# Changing a nanobody against a rhodanese-related sulfurtransferase

Our target was a rhodanese-related sulfurtransferase from Hyphomicrobiales.

Target sequence: MRPRVPFRCLSAPAARALLGSVGPLVLDARDASAFAAGRLDGALHLSRGTLADLIAQTPRRRPILIYCYHGHASREYAQIFSDFGFLEVYSLDGGYEGWGNSG

Starting nanobody, numbered sequentially like the target: QVQLVESGGGLVQAGGSLRLSCAASGRTSSIKAMGWFRQAPGKERDIVAAISWSFPFTYYADSVKGRFTISRDNAKNTVYLQMNSLKPEDTAVYYCNAVEEGGRFGDDYGSWGQGTQVTVSS

Predicted complex (target, then binder):
Amino acid sequence: MRPRVPFRCLSAPAARALLGSVGPLVLDARDASAFAAGRLDGALHLSRGTLADLIAQTPRRRPILIYCYHGHASREYAQIFSDFGFLEVYSLDGGYEGWGNSG
Amino acid sequence: QVQLVESGGGLVQAGGSLRLSCAASGRTSSIKAMGWFRQAPGKERDIVAAISWSFPFTYYADSVKGRFTISRDNAKNTVYLQMNSLKPEDTAVYYCNAVEEGGRFGDDYGSWGQGTQVTVSS
């Protein structure tokens, strides 16, 4: 039986490295007004209303990076993607609020 | 060590309804989500509907959306699939599948029921 890791939590530096290397699908799980006001580059909005379509339309091998405000709600979504067979699912610790200046 | 038992299958005329049940027993505290798959002769086993235990989320395949409803009874560790407006294309063996910690839907070594036959005559 292979090791089963449903998803991984990443620090902001680790997430920046991931973004630079594999080009994950980036999903913003904050509310719609926060998403409209600013987001990680290329992020799509993730909500309970868009979740089923994203699961249906995204290849299982595509890496997924999910963030919310502080890194808590994104873990719930990450678990669901992992349940549906997505192979590389990541949640950003600290969320958008902790993304801050790394440069 | 989760055991799943399906029931409720049978023969029904097109346009009819059936309600499938899947009762879970054993180490049910390990269940994260449950769902229904179906397999028609000569075809792959495909997901039909799923429900999360810890998050208010349900999923439906496009082919059943609006006709099928998944629900659960936490007290009985049971999921239901209400199948309305049945079509001959819905004819298949329906399997219950449970996702446990570390698992995923469709996992060959995961928890599966024995299957229940649904046959929709034209």
């Amino acid at each position: 039986m292979r090791p089963r890791v449903p998803f991984r939590c990443l620090s902001a530096p680790a997430a920046r490295a991931l973004l630079g290397s594999v080009g994950p699908l980036v999903l913003d799980a904050r509310d719609a007004s926060a998403f409209a006001a600013g987001r990680l580059d290329g992020a799509l909005h993730l909500s309970r209303g868009t979740l089923a379509d994203l699961i249906a339309q995204t290849p299982r091998r595509r890496p997924i990076l999910i963030y919310c405000y502080h890194g808590h709600a994104s873990r719930e979504y990450a678990q669901i993607f992992s349940d549906f067979g997505f192979l590389e699912v990541y949640s950003l610790d600290g969320g958008y609020e902790g993304w801050g200046n790394s440069g | 060590q989760v055991q799943l038992v399906e029931s409720g299958g049978g023969l029904v005329q097109a346009g009819g309804s059936l309600r499938l049940s899947c009762a879970a027993s054993g180490r049910t505290s390990s269940i994260k989500a449950m769902g229904w798959f179906r397999q028609a002769p000569g075809k792959e086993r495909d997901i039909v509907a799923a429900i999360s235990w810890s998050f208010p989320f349900t999923y439906y395949a496009d082919s059943v959306k609006g006709r099928f409803t998944i629900s659960r009874d936490n007290a009985k560790n049971t999921v239901y699939l209400q199948m309305n407006s049945l079509k001959p294309e819905d004819t298949a063996v329906y399997y219950c599948n449970a996702v446990e910690e570390g698992g995923r839907f469709g996992d060959d070594y995961g928890s599966w029921g024995q299957g229940t036959q649904v046959t929709v005559s034209s």

Every structure and outcome here came from computation, not from the bench.

## Lys32His/Asp107Ser

In silico, Lys32His/Asp107Ser improved affinity over the starting nanobody. In CDR1, Lys32 had rested against the target's Gln79, and histidine added a hydrogen bond there, a plausible source of the gain. In CDR3, Ser107 gave up a faint contact with target Arg2, while the binder's Arg104 came off target Asp83. This mutant became our template.

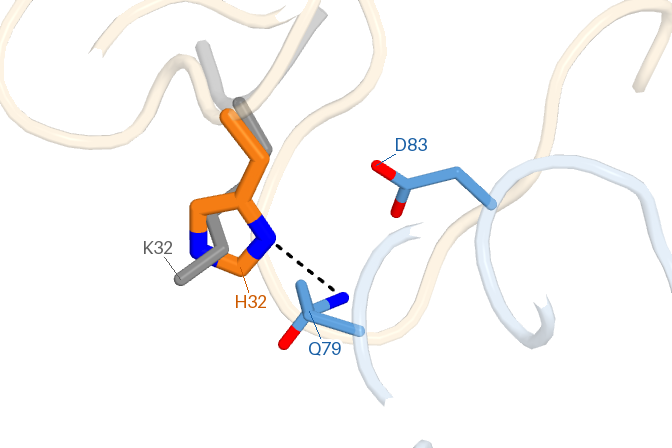
Lys32His near Gln79 and Asp83, with the old side chain gray, the new one orange and target residues blue. Throughout, dashed lines are the polar contacts of just the one model drawn; the text goes by what most predictions agree on, which may be fewer bonds.

## Phe55Leu/Tyr109Gly

With Phe55Leu/Tyr109Gly, predicted binding was comparable. In CDR2, leucine kept phenylalanine's contacts with the target's Glu76, Tyr77 and Ile80 but lost Arg48, so a smaller hydrophobe seemed adequate. CDR3's Tyr109 had only brushed target Met1, and glycine made no lasting contact. The binder's Phe57 also left target Phe84. We kept the template.

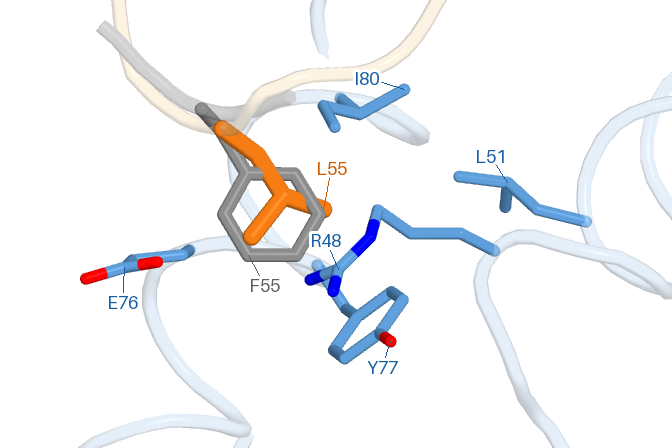
Phe55Leu beside target Arg48, Glu76, Tyr77 and Ile80.

## Ala33Val/Glu101Asp

Ala33Val/Glu101Asp appeared to compromise modelled binding severely, leaving no reliable pose. CDR1's Ala33 had only grazed the target's Asp83, and CDR3's Glu101 had no steady partner, so the contacts did not explain the loss.

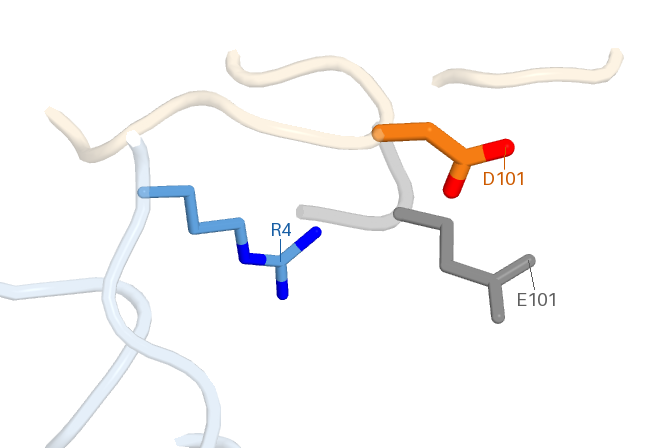
Glu101Asp near target Arg4.

## His32Asn/Glu101Tyr

The computed affinity of His32Asn/Glu101Tyr fell far below the template's, and its placement was uncertain. Asparagine can form hydrogen bonds, but perhaps could not reproduce histidine's bond and packing with the target's Gln79. The bulky tyrosine in CDR3 could equally have been responsible.

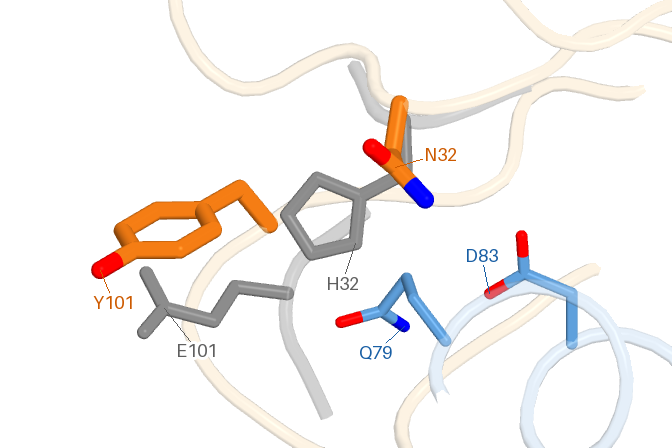
His32Asn/Glu101Tyr laid onto the template's pose, with target Gln79 and Asp83.

## Phe55Leu/Pro56Gly

With Phe55Leu/Pro56Gly, binding was expected to be much poorer, and no convincing complex emerged. Both original CDR2 residues had leaned on the target's Arg48. Leucine had been tolerated earlier, which pointed to the flexible glycine or to the combination.

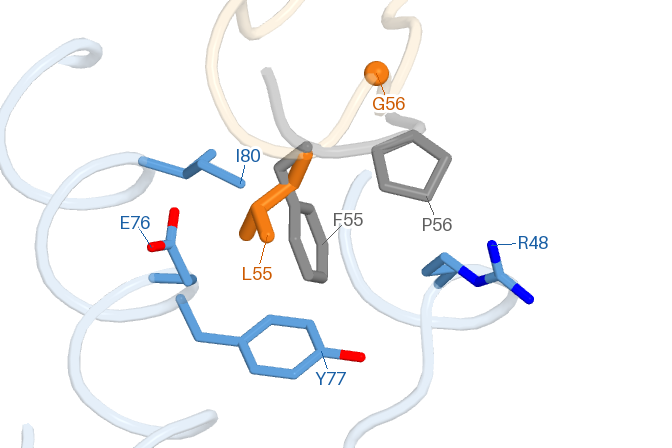
Phe55Leu/Pro56Gly on the template's pose, near target Arg48, Glu76, Tyr77 and Ile80.

## Phe57Asn/Phe105His

By prediction, Phe57Asn/Phe105His weakened binding drastically, with no dependable pose. CDR2's Phe57 had covered the target's Leu51, Ala52, Ile55, Ile80 and Phe84, while CDR3's Phe105 lay against Asp83 and Phe84. Smaller, more polar side chains probably suited this greasy surface poorly.

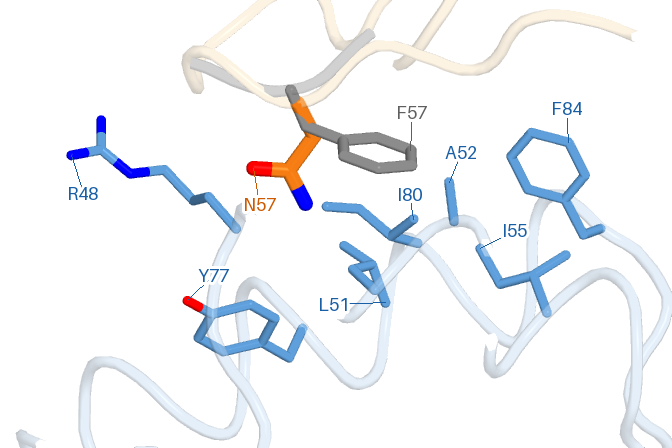
Phe57Asn on the template's pose, facing target Leu51, Ala52, Ile55, Ile80 and Phe84.

## Tyr59His/Arg104Asp

In silico, Tyr59His/Arg104Asp lost much of the template's affinity and could not be placed reliably. CDR2's Tyr59 had lain against the target's Ala52 and Phe84. CDR3's Arg104 had touched target Gly85 and sat near the like-charged Arg4. Reversing that charge might sound attractive, but any benefit did not rescue this pair.

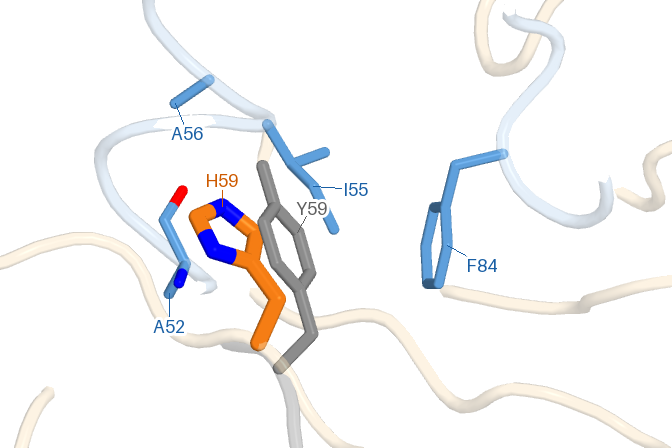
Tyr59His beside target Ala52, Ile55, Ala56 and Phe84.

## Gly103Thr/Phe105Asn

Given Gly103Thr/Phe105Asn, predicted binding was far poorer, and the pose was unresolved. These CDR3 positions had made backbone hydrogen bonds, Gly103 to the target's Arg4 and Phe105 to its Asp83. Threonine may have restricted the loop, or asparagine may have missed the ring's packing on target Phe84.

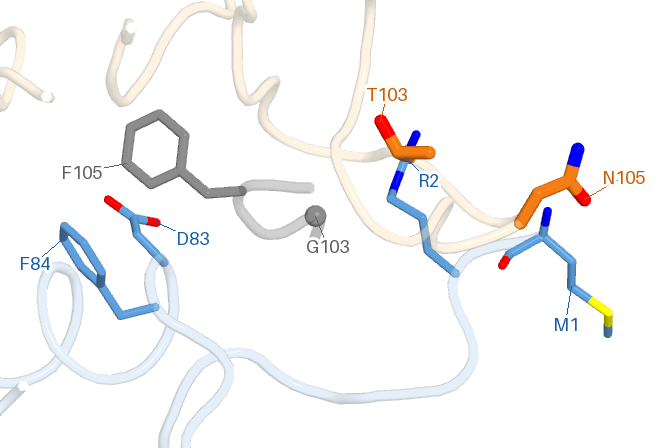
Gly103Thr/Phe105Asn on the template's pose, with target Met1, Arg2, Asp83 and Phe84.

## Pro56Gly/Glu101Asp

Pro56Gly/Glu101Asp appeared to undercut computed binding heavily, giving no trustworthy complex. Proline had touched the target's Arg48, and Glu101 had held nothing steadily. All three mutants altering Glu101 had now fared badly, hinting at an indirect role, though each carried a second change.

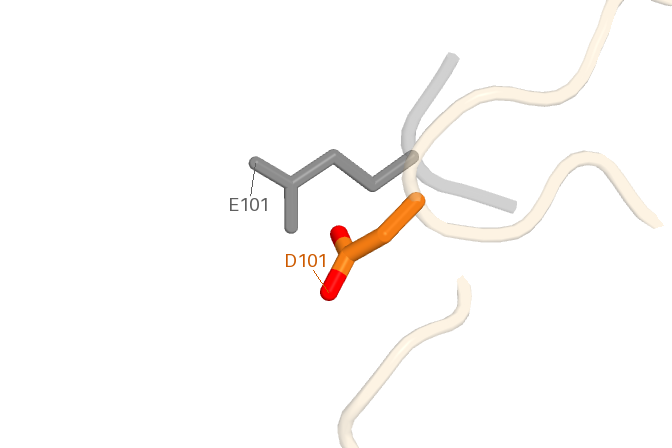
Glu101Asp on the template's pose, with no target residue close enough to draw.

## Ser54Gly/Pro56Gly

The modelled affinity of Ser54Gly/Pro56Gly rose above the template's. Gly56 gave up the contact with the target's Arg48, and Gly54 brushed Ile80 as well as the Glu76 that serine had grazed. Over in CDR1, His32 gained a hydrogen bond to target Asp83. Perhaps the paired glycines let the binder settle differently, since Pro56Gly had fared badly with other partners. This became the template.

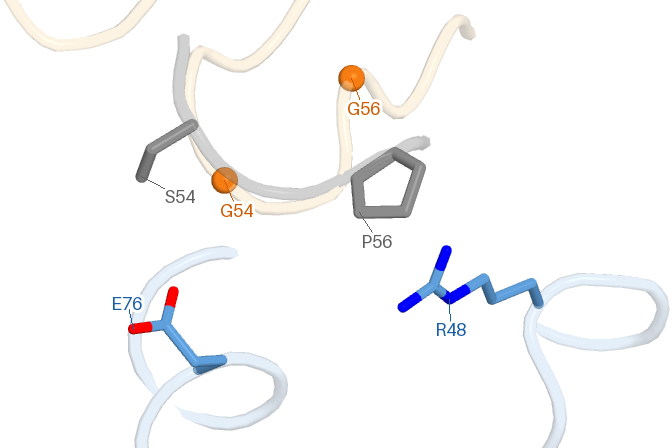
Ser54Gly/Pro56Gly near target Arg48 and Glu76.

## Phe55Asp/Gly103Phe

With Phe55Asp/Gly103Phe, binding was expected to be much weaker, and no pose was convincing. Aspartate put a negative charge where a ring had met the target's Glu76, Tyr77 and Ile80, inviting repulsion and poor packing. Phenylalanine may also have crowded CDR3, where Gly103 had skimmed target Arg4, Ser82 and Asp83.

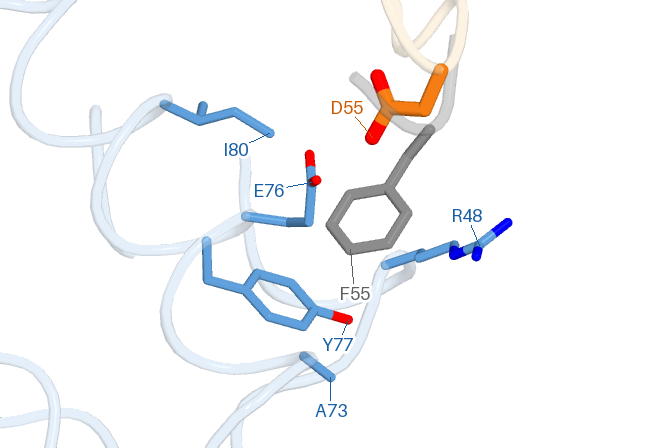
Phe55Asp on the template's pose, among target Arg48, Glu76, Tyr77 and Ile80.

## Gly102Asp/Arg104His

By prediction, Gly102Asp/Arg104His damaged binding badly and left the placement uncertain. In CDR3, Gly102 had lightly touched the target's Pro3 and Arg4, while Arg104 lay against Arg4, Asp83 and Gly85. Arginine's reach or glycine's freedom may have mattered more than easing the repulsion from Arg4.

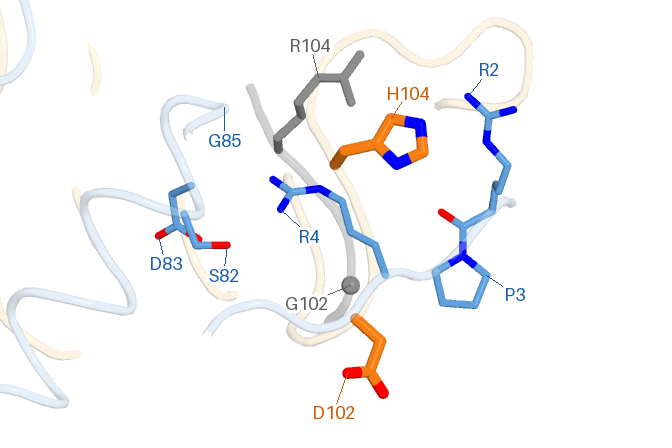
Gly102Asp/Arg104His on the template's pose, near target Pro3, Arg4, Asp83 and Gly85.

## Gly54Lys/Tyr59Phe

In silico, the affinity of Gly54Lys/Tyr59Phe declined steeply, without a credible pose. Tyr59 had covered the target's Ala52, Ile55 and Phe84, and phenylalanine removed only its hydroxyl. Lysine was the bigger change and may have constrained CDR2 near target Glu76 and Ile80, but we could not separate the two.

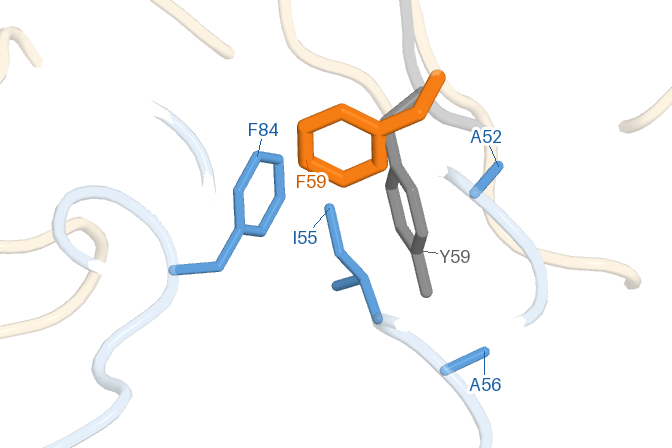
Tyr59Phe on the template's pose, beside target Ala52, Ile55, Ala56 and Phe84.

## Tyr59His/Gly103Asp

Given Tyr59His/Gly103Asp, predicted binding was far poorer, with no settled complex. Histidine offered less hydrophobic surface to the target's Ala52, Ile55 and Phe84. Aspartate, meanwhile, brought a negative charge close to target Asp83. Either could have hurt.

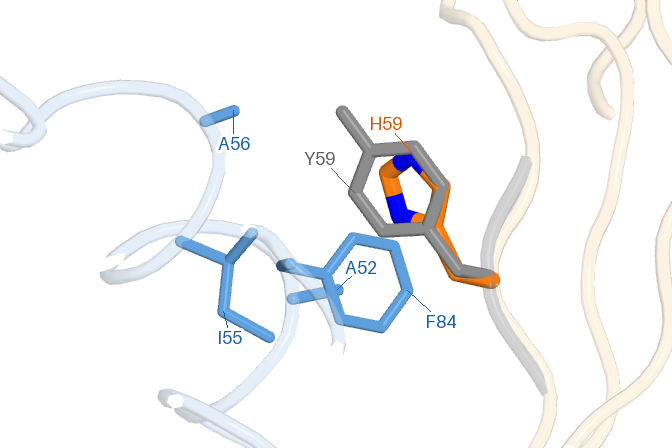
Tyr59His on the template's pose, facing target Ala52, Ile55, Ala56 and Phe84.

## Ser52Thr/Phe55Leu

Ser52Thr/Phe55Leu appeared to boost modelled binding. In CDR2, threonine kept serine's contact with the target's Ile80 while adding a methyl group. Leu55 preserved the packing on target Arg48, Glu76, Tyr77 and Ile80, and its backbone gained a hydrogen bond to Arg48. Leucine had brought no gain in earlier pairings, so the threonine or the glycine-rich loop may have helped. We adopted this template.

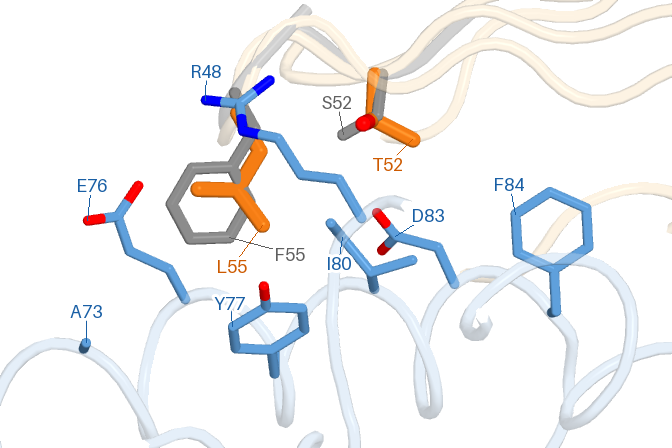
Ser52Thr/Phe55Leu with target Arg48, Glu76, Tyr77 and Ile80.

## Leu55Gly/Tyr59Phe

The computed affinity of Leu55Gly/Tyr59Phe declined relative to the template. Gly55 made backbone hydrogen bonds to the target's Arg48 and Glu76 but lost all of leucine's packing. Phe59 kept target Ala52 and Phe84 while losing Ile55. The extra bond apparently could not repay the lost hydrophobic contact.

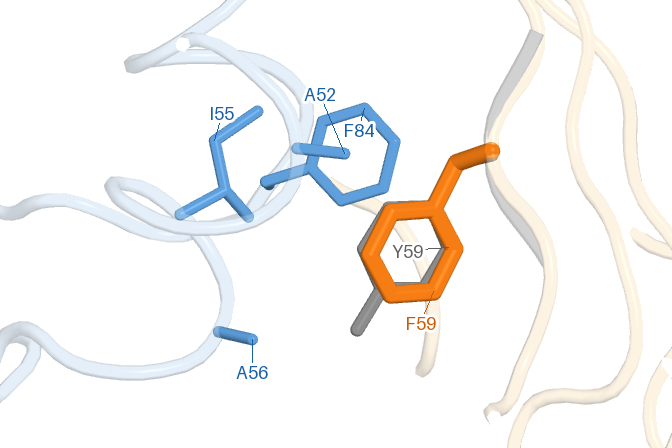
Tyr59Phe beside target Ala52, Ile55, Ala56 and Phe84.

## Leu55Ile/Tyr59His

With Leu55Ile/Tyr59His, binding was expected to be much poorer. The new isoleucine kept the backbone bond to the target's Arg48, but packed only on Tyr77 and Ile80. His59 held target Phe84 and lost Ala52 and Ile55. Thinner coverage at both positions probably explained the drop.

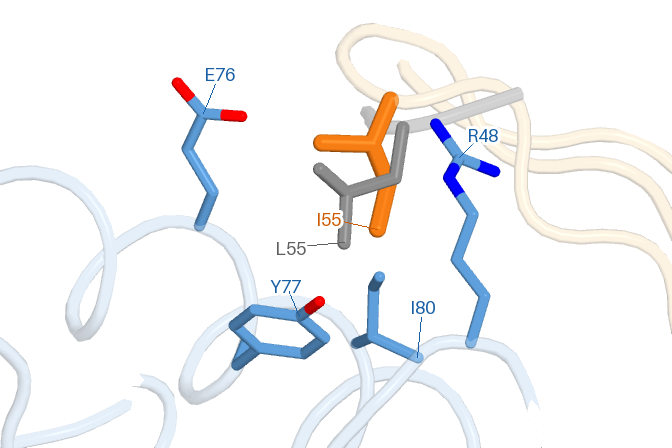
Leu55Ile near target Arg48, Glu76, Tyr77 and Ile80.

## Leu55Ile/Phe105Leu

By prediction, Leu55Ile/Phe105Leu weakened binding. Both backbone bonds survived, but isoleucine packed only on the target's Ile80, perhaps because it branches closer to the backbone than leucine. Leu105 kept target Phe84 but no longer lay against Asp83, and the binder's His32 lost its bond to target Gln79. The template stood.

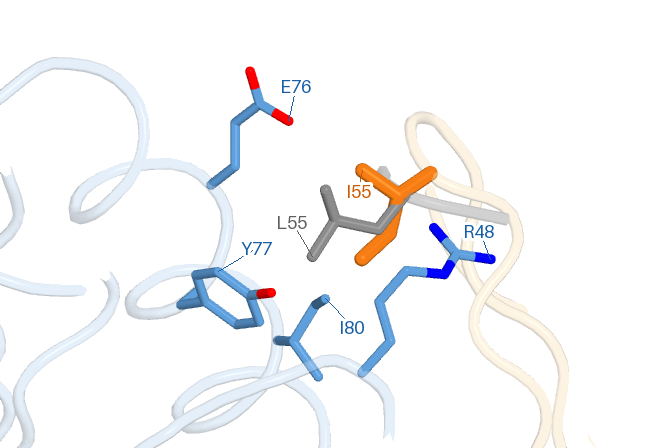
Leu55Ile alongside target Arg48, Glu76, Tyr77 and Ile80.

## What this target wants

The best design carried Lys32His/Ser52Thr/Ser54Gly/Phe55Leu/Pro56Gly/Asp107Ser. It had a confidently modelled interface and was predicted to bind far better than the start.

Final sequence: QVQLVESGGGLVQAGGSLRLSCAASGRTSSIHAMGWFRQAPGKERDIVAAITWGLGFTYYADSVKGRFTISRDNAKNTVYLQMNSLKPEDTAVYYCNAVEEGGRFGSDYGSWGQGTQVTVSS

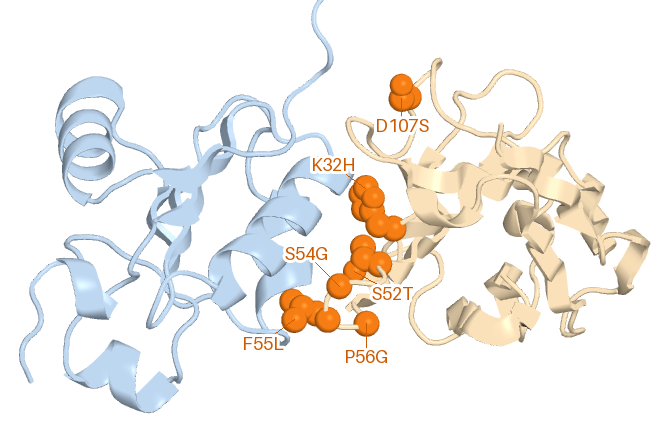
The final complex, with the target pale blue, the binder pale orange and changed side chains as orange spheres.

Because changes came in pairs, preferences at single positions remained inferences. The predictions favored hydrophobic coverage of the target's helical face, centered on Ile80 and Phe84. The binder supplied it with aromatic Phe57, Tyr59 and Phe105, supported by small Ala50 and Thr52. Leucine at binder position 55 reached target Arg48, Glu76, Tyr77 and Ile80, with glycines on both sides.

Around that patch, the predictions favored His32, hydrogen-bonded to target Gln79 and Asp83, and backbone bonds from Leu55, Gly103 and Phe105 to target Arg48, Arg4 and Asp83, respectively.

They disfavored mutants that made the binder's aromatic residues smaller or more polar, put aspartate, glycine or isoleucine at position 55, or altered CDR3 from Glu101 through Phe105, even where direct contacts were sparse.